# What does a nanobody need to bind a Rhizobium anti-sigma factor?

A leucine near the end of a helix, with a glutamate on one side and an arginine on the other, marks the binding site on this anti-sigma regulatory factor (Ser/Thr protein kinase) from Rhizobium. The binder is a nanobody. Every structure and binding effect described here is a prediction, and none has been measured.

Target sequence: MSITRSTLGRMSAERRESVLRSLASMLQYSAGVAKLQQYPSWNEMEVLASELLQNAAAAAQESPEATETIVAQAIRLLSDFELRHPSGDFSYH

Starting nanobody: QVQLVESGGGLVQAGGSLRLSCAASGSTSSISSWGWYRQAPGKERELVAAINRPLDLFYYADSVKGRFTISRDNAKNTVYLQMNSLKPEDTAVYYCAAADRSRRTPYWGQGTQVTVSS

Folding the sequences together gives this model.
């Protein structure tokens, strides 16, 4: 059980949907950057972002546990990318 | 510019606890993510816990769920990793990292050694 469960569990379904859509947008942008940098997880990021965008409303209505699982995966991919690979730093080393 | 300094590592017996600190100097207003990584000998560096600041959401690796807690104290400009119920498998160098929206290269600390004896 991740720490994110308590945060999401206190949100309304509308707020959970908004959070999922924002996360998907952030992940989709980072997937594009990751692809240009040939970062190995770029495809997984792209697939998950697409899934979140297509299913945000339905996923927000599911149990908080199901939403927490999707969010944890997305946060892992996004955070690991941002913390290992600078956003927008395409050409310098 | 932000500089990150980890502290709080050391030797501890299995079942014990440690609290790691990551003190940030400079402005952190543009930091979008904070994370703790660890690297054990002969293994790749792995993300252990993270804070996504825009959405105020957290990540934990499955191996540490329920035992580790990441937190941030804005007044002290410090990120913590509370590590409870420590196991020998947690032995590693622990690194604090931060991603900055206004900068292209993330910040990393120098690391702090955690050793858990059986």
């Amino acid at each position: 059980m991740s720490i994110t469960r308590s945060t999401l569990g206190r949100m309304s379904a509308e707020r959970r949907e908004s959070v999922l859509r924002s996360l998907a947008s952030m992940l989709q942008y980072s997937a594009g950057v990751a692809k240009l940098q040939q970062y190995p997880s770029w495809n997984e990021m792209e697939v998950l972002a697409s899934e979140l965008l297509q299913n945000a409303a339905a996923a927000a209505q599911e149990s908080p546990e199901a939403t927490e699982t999707i969010v944890a995966q997305a946060i892992r991919l996004l955070s690991d990318f941002e913390l290992r690979h600078p956003s927008g730093d395409f050409s310098y080393h | 510019q932000v500089q990150l300094v980890e502290s709080g590592g050391g030797l501890v017996q299995a079942g014990g606890s440690l609290r790691l600190s990551c003190a940030a100097s400079g402005s952190t207003s543009s930091i979008s993510s904070w994370g703790w990584y660890r690297q054990a000998p002969g293994k790749e560096r792995e993300l252990v816990a993270a804070i996504n600041r825009p959405l105020d959401l957290f990540y934990y690796a499955d191996s540490v769920k329920g035992r580790f807690t990441i937190s941030r104290d804005n007044a002290k400009n410090t990120v913590y990793l509370q590590m409870n119920s420590l196991k020998p498998e947690d032995t590693a160098v622990y690194y604090c990292a931060a991603a900055d929206r206004s900068r292209r290269t993330p910040y990393w600390g120098q690391g702090t050694q955690v050793t858990v004896s059986s």

Numbering is sequential along each chain, with no antibody scheme applied. All substitutions are in the nanobody, whose binding loops are CDR1, CDR2 and CDR3. Initially, CDR1, CDR3 and framework Y37 gather around target L83, while CDR2 covers target L23, M26 and I75. Each trial modifies the incumbent, the best design so far, and is compared with it.

## Trial 1

What follows from N to Y at position 52 in CDR2 and A to W at position 97 in CDR3?

Result: Predicted binding is weaker. Y52 loses the asparagine's contact with target I75, while W97 still touches target L83. The pose shifts and binder S33 loses its hydrogen bond to target E82, suggesting that the added bulk fits poorly.

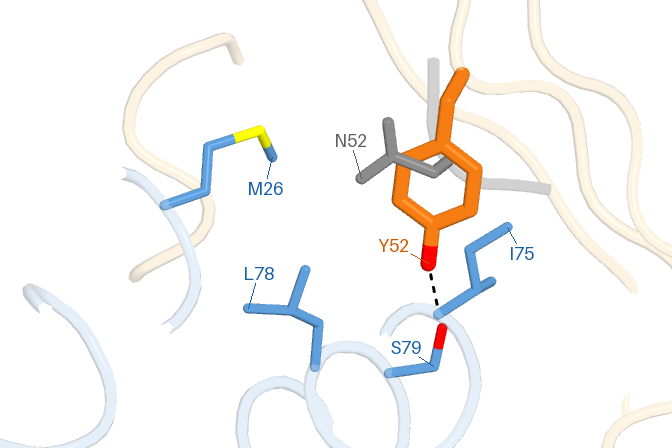
N to Y at position 52 near target M26, I75 and L78, with the old side chain gray, the new one orange and the target blue. Only one of the repeated predictions is pictured each time, with dashes for its possible hydrogen bonds; a bond that most other predictions lack is treated as absent in the text.

## Trial 2

How does CDR2 respond to L to V at position 55 and L to E at position 57?

Result: Predicted binding is essentially unchanged, so the starting design stays. In a shifted pose, V55 keeps target L23 and trades M26 for V19. E57 keeps target I75 and hydrogen-bonds to target S6 and the T7 backbone, which may offset the cost of placing a charge beside nonpolar residues.

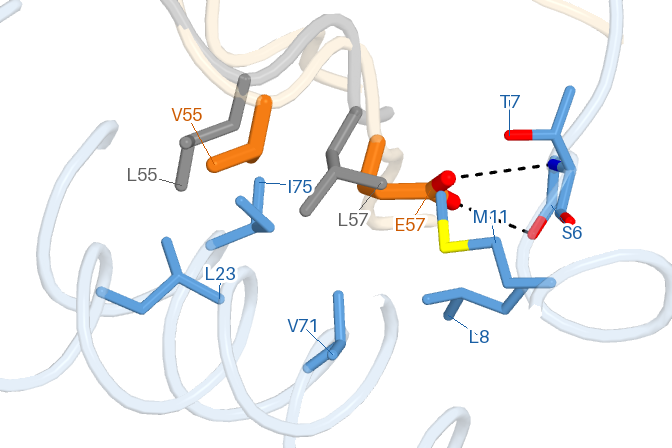
L to V at position 55 and L to E at position 57, near target S6, L23 and I75.

## Trial 3

What about G to A at position 35, L to R at position 55 and F to S at position 58?

Result: These substitutions are predicted to diminish binding sharply. No reliable pose emerges, so new contacts cannot be read. Arginine may be a poor replacement for a leucine that rests against the nonpolar target L23 and M26.

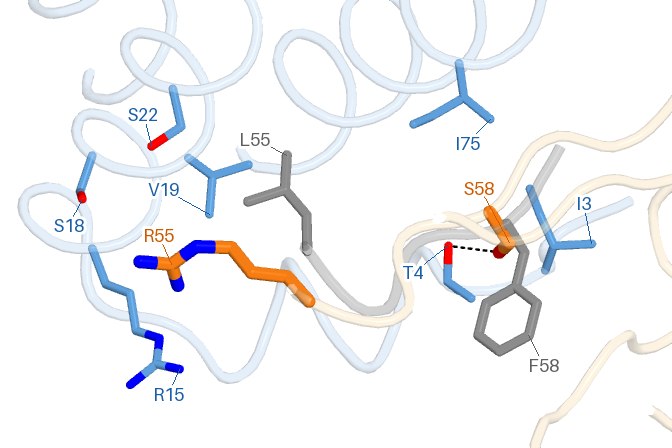
L to R at position 55 and F to S at position 58, near target I3, V19 and S22.

## Trial 4

What comes of S to T at position 33, T to V at position 105 and P to A at position 106?

Result: The combination is predicted to boost binding and becomes the incumbent. In CDR1, T33 keeps the hydrogen bond to target E82 and the contact with L83, and also meets S79, plausibly through its extra methyl group. In CDR3, V105 only grazes target P86, A106 preserves the proline's contacts with target L83 and P86, and R101 gains a salt bridge to target E82. No substitution can be credited alone.

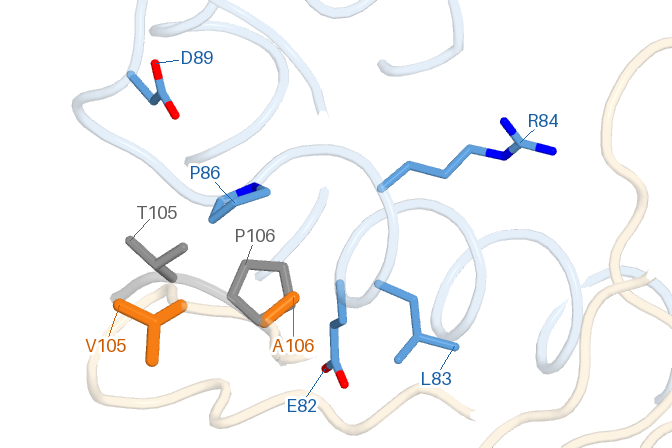
T to V at position 105 and P to A at position 106, near target L83 and P86.

## Trial 5

How does the incumbent take G to P at position 35, A to L at position 97 and V to I at position 105?

Result: Predicted binding is much weaker, and the complex cannot be modelled with confidence. Binder G35 and A97 lie at the edge of target L83, so enlarging both may crowd it.

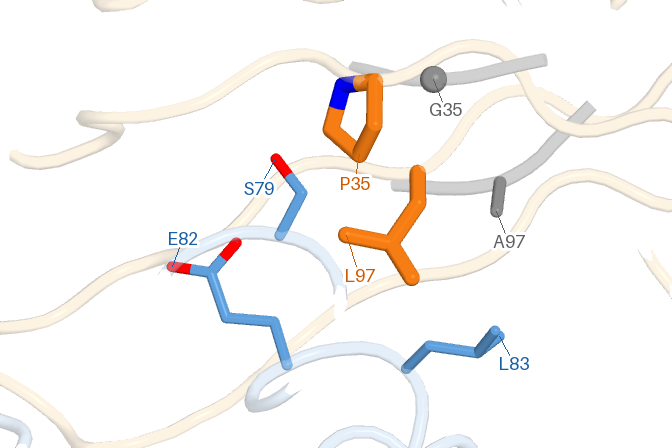
G to P at position 35 and A to L at position 97, near target E82 and L83.

## Trial 6

What happens with T to W at position 33 and F to Y at position 58?

Result: The pair is predicted to diminish binding greatly. W33 spreads over target I75, L78, S79, E82 and L83, but both it and binder S32 lose their hydrogen bonds to target E82. Y58 loosens the phenylalanine's packing against target I3 and T4. Broader contact apparently cannot make up for these losses.

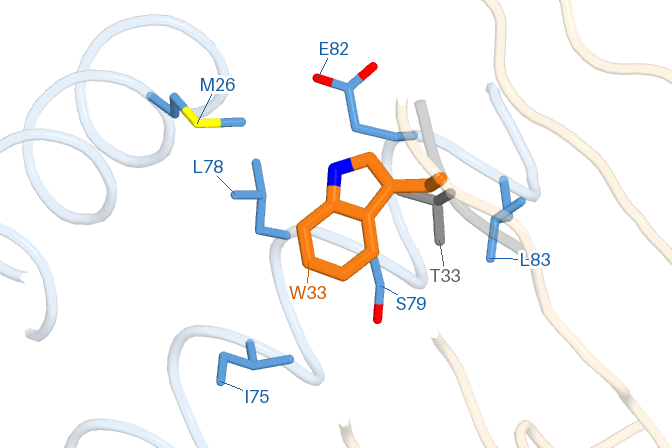
T to W at position 33, near target I75, L78, S79, E82 and L83.

## Trial 7

What is the effect of G to W at position 35 and R to D at position 104?

Result: Binding is predicted to be weaker. W35 hydrogen-bonds to target S79, and D104 exchanges the arginine's contacts with target V33 and S87 for a salt bridge to target R84. However, the pose shifts and binder S32 and T33 lose their hydrogen bonds to target E82, which may outweigh the gains.

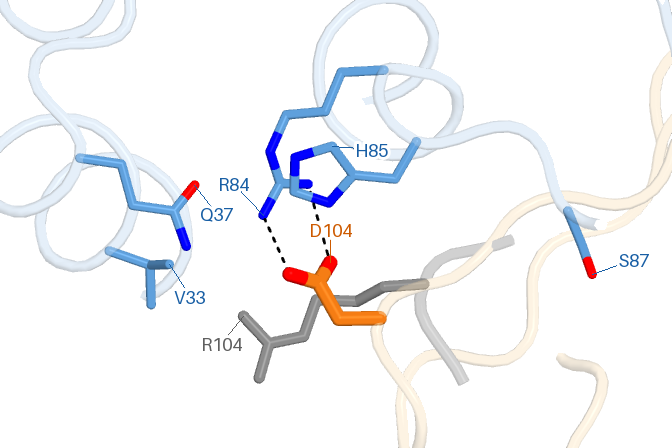
R to D at position 104, near target V33, R84 and S87.

## Trial 8

How does CDR3 fare with A to I at position 97, A to Y at position 99 and R to G at position 104?

Result: Predicted binding is far weaker. I97 packs against target L83, but Y99 and binder T33 lose touch with it. G104 gives up target V33 and the backbone hydrogen bond with S87. Larger side chains here may displace their neighbours from the target's leucine.

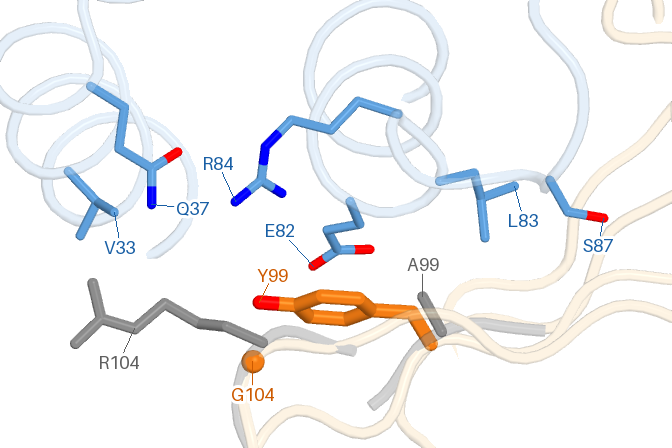
A to Y at position 99 and R to G at position 104, near target E82, L83 and S87.

## Trial 9

What do L to D at position 57, Y to L at position 59 and A to V at position 106 bring?

Result: They are predicted to diminish binding severely, leaving no dependable pose. The original residues cover target V19, I75, R76 and L83, so both CDR2 and CDR3 contacts are at stake. Charge alone is a doubtful explanation, since the design with E57 held level in trial 2.

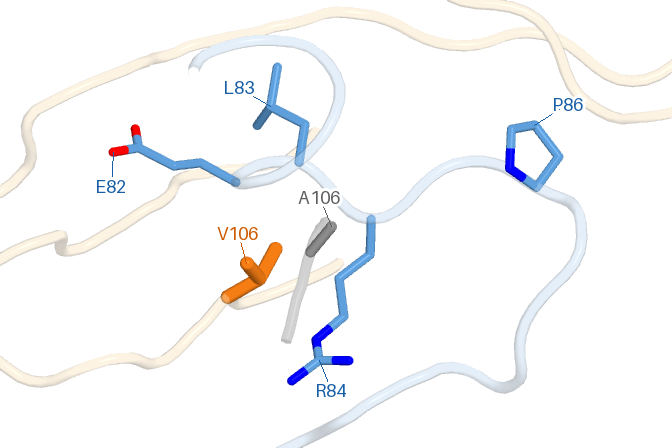
A to V at position 106, near target L83 and P86.

## Trial 10

What if CDR3 takes A to L at position 98, R to M at position 101 and A to D at position 106?

Result: Predicted binding is weaker. L98, like the alanine, only brushes target L83. M101 lies against target F81 and E82 but cannot form the arginine's salt bridge. D106 loses target P86 and sets a charge beside the nonpolar L83. Either change in charge could be costly.

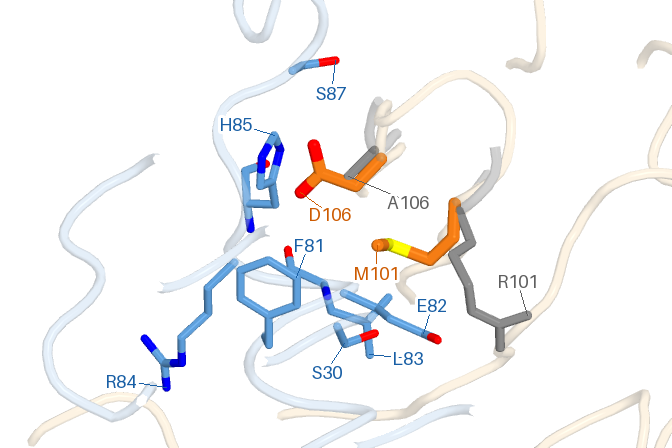
R to M at position 101 and A to D at position 106, near target F81, E82 and L83.

## Trial 11

Where do L to V at position 57, A to Y at position 99 and A to M at position 106 lead?

Result: Binding is predicted to be much weaker, with no trustworthy pose. Both alanines rest on target L83 in the incumbent, and their larger replacements may not fit there.

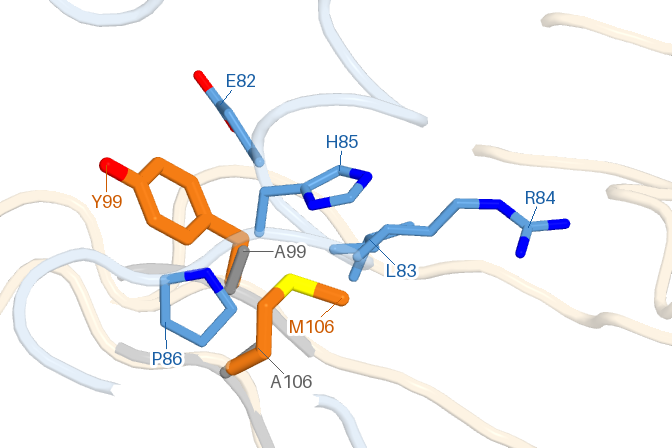
A to Y at position 99 and A to M at position 106, laid onto the earlier design's pose near target E82, L83 and P86.

## Trial 12

What results from S to I at position 32 and Y to K at position 59?

Result: These are predicted to diminish binding heavily, and the pose is unresolved. Isoleucine lacks the hydroxyl that lets binder S32 hydrogen-bond to target E82. Lysine replaces a ring lying on target A72, I75 and R76, and might be repelled by that arginine.

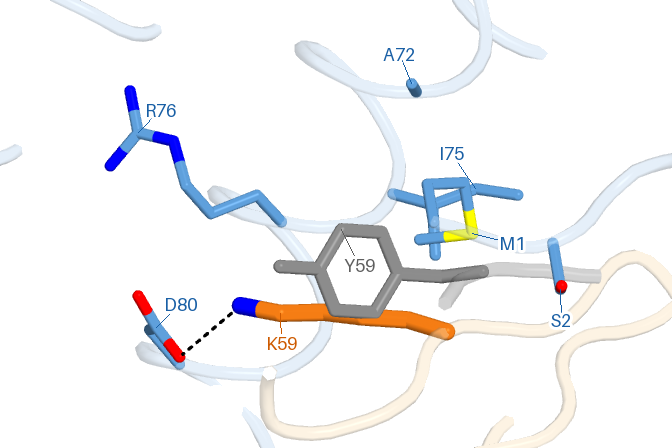
Y to K at position 59, near target A72, I75 and R76.

## Trial 13

How do G to P at position 35, Y to I at position 59 and V to L at position 105 work together?

Result: Predicted binding comes out weaker. P35 meets target L83, I59 trades target R76 for I3, and L105 makes no lasting contact. The pose moves, parting binder T33 from target L83 and breaking the hydrogen bond between binder R45 and target R84. Since a pose does form, P35 alone probably does not explain trial 5.

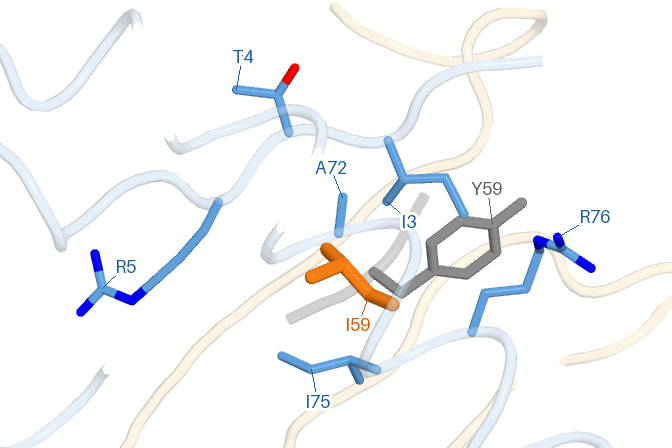
Y to I at position 59, near target I3, A72, I75 and R76.

## Trial 14

What changes with Y to L at position 59 and R to Y at position 104?

Result: The substitutions are predicted to diminish binding. L59 retains the tyrosine's partners, and Y104 exchanges target S87 for hydrogen bonds to target Y29 and H85. These local contacts do not explain the decline, though binder L55, L57 and A106 lose target S22, V19 and P86, respectively.

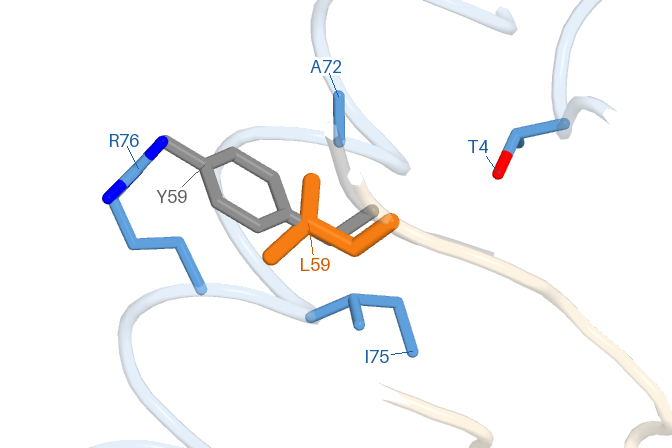
Y to L at position 59, near target A72, I75 and R76.

## Trial 15

What about T to I at position 33, A to F at position 50 and L to V at position 57?

Result: Predicted binding is far weaker, and no convincing pose appears. Isoleucine removes the hydroxyl that binder T33 offers target E82, while phenylalanine may need more room than the alanine has beside target S79.

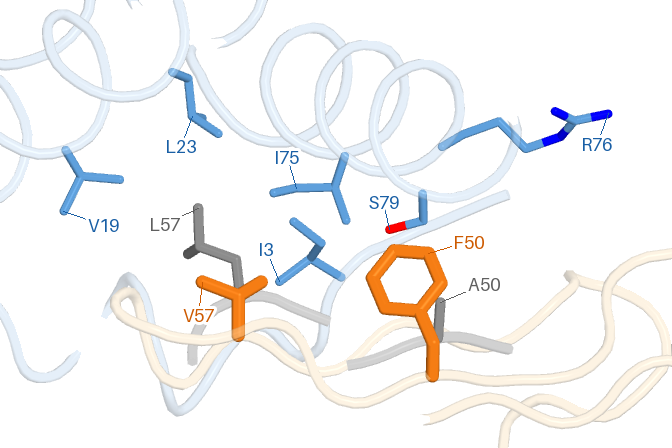
A to F at position 50 and L to V at position 57, near target V19, I75 and S79.

## Trial 16

How does CDR2 handle N to G at position 52 and L to V at position 57?

Result: The pair is predicted to diminish binding. G52 loses the asparagine's faint contact with target M26 and L78, and V57 keeps target I75 but swaps V19 for I3. Binder L55 also leaves target S22 and L23, suggesting that the trimmed loop covers this patch less well.

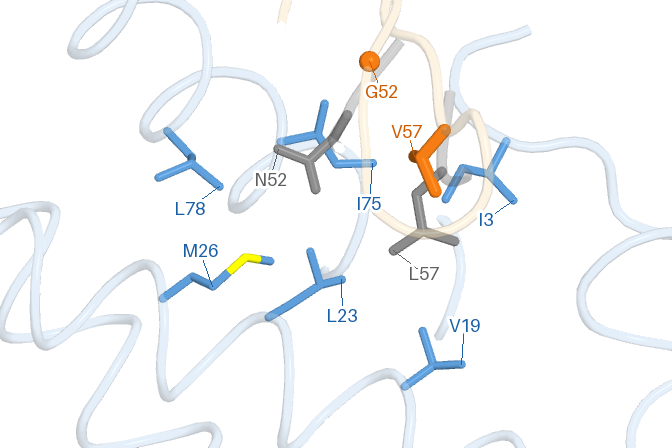
N to G at position 52 and L to V at position 57, near target V19, M26 and I75.

## Trial 17

What follows from L to N at position 55 and R to Y at position 101?

Result: Weaker binding is predicted. N55 hydrogen-bonds to target S22 and touches V19 but abandons L23 and M26. Y101 packs against target Y29 and E82 without a salt bridge. Leucine and arginine appear better matched to the nonpolar patch and the acid.

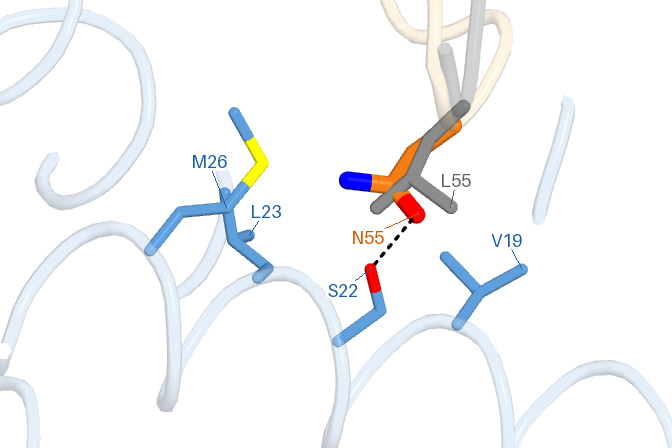
L to N at position 55, near target S22, L23 and M26.

## Trial 18

What comes of S to R at position 32, L to Y at position 57 and A to V at position 97?

Result: Predicted binding is very much weaker. R32 meets target Y92 instead of hydrogen-bonding to E82, and V97 presses on target L83. As the pose shifts, Y57 reaches target L23 and binder L55 loses target S22, L23 and M26, perhaps displaced by the ring.

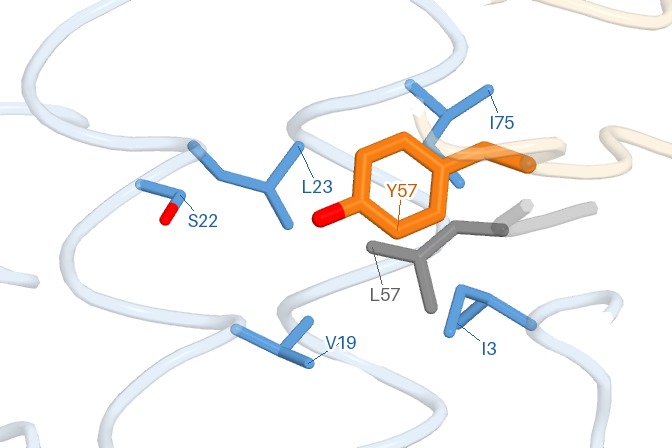
L to Y at position 57, near target V19, L23 and I75.

## Trial 19

What happens with R to V at position 53 and R to N at position 104?

Result: Together they are predicted to boost binding, and this design becomes the incumbent. Neither residue at position 53 touches the target steadily. N104 gives up target V33, keeps a backbone hydrogen bond to S87, and both packs against and hydrogen-bonds to target H85. Its short amide may suit this target loop, although an indirect contribution from V53 remains possible.

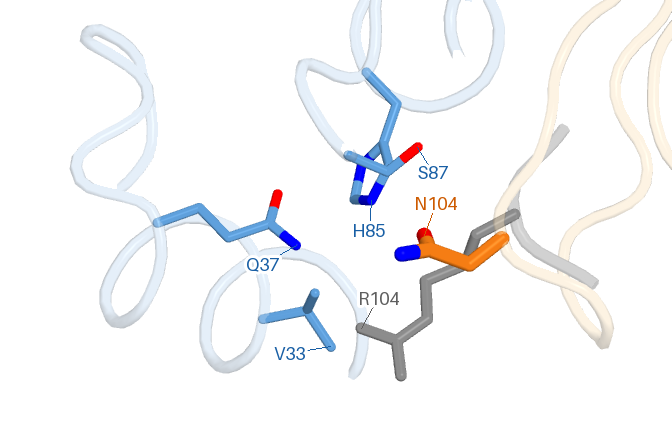
R to N at position 104, near target V33, H85 and S87.

## What does this target want from a binder?

The best design comes from trial 19 and carries T33, V53, N104, V105 and A106. Its predicted binding is far stronger than the starting design's, with moderate confidence in the modelled interface.

Final nanobody: QVQLVESGGGLVQAGGSLRLSCAASGSTSSISTWGWYRQAPGKERELVAAINVPLDLFYYADSVKGRFTISRDNAKNTVYLQMNSLKPEDTAVYYCAAADRSRNVAYWGQGTQVTVSS

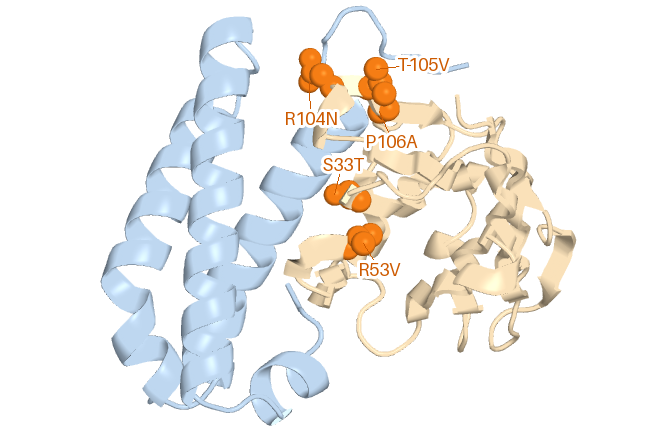
The final complex, with the target pale blue, the binder pale orange and the side chains that differ from the start as orange spheres.

Because substitutions come in groups, preferences at single positions are inferences. Around target E82, the predictions favor small hydroxyl-bearing residues at binder positions 32 and 33 and arginine at 101. Around target L83, they favor glycine at 35 and alanine at 97, 99 and 106, alongside the untested framework contacts of Y37, R45 and W108.

In CDR2, the predictions favor leucine at 55 against target L23 and M26, leucine at 57 against target V19 and I75, and tyrosine at 59 across target A72, I75 and R76, though V55 with E57 is tolerated. At 104, they favor asparagine, which reaches target H85 and S87. They argue against adding bulk around target L83, giving up polar contacts with target E82, or pulling position 55 off its nonpolar patch.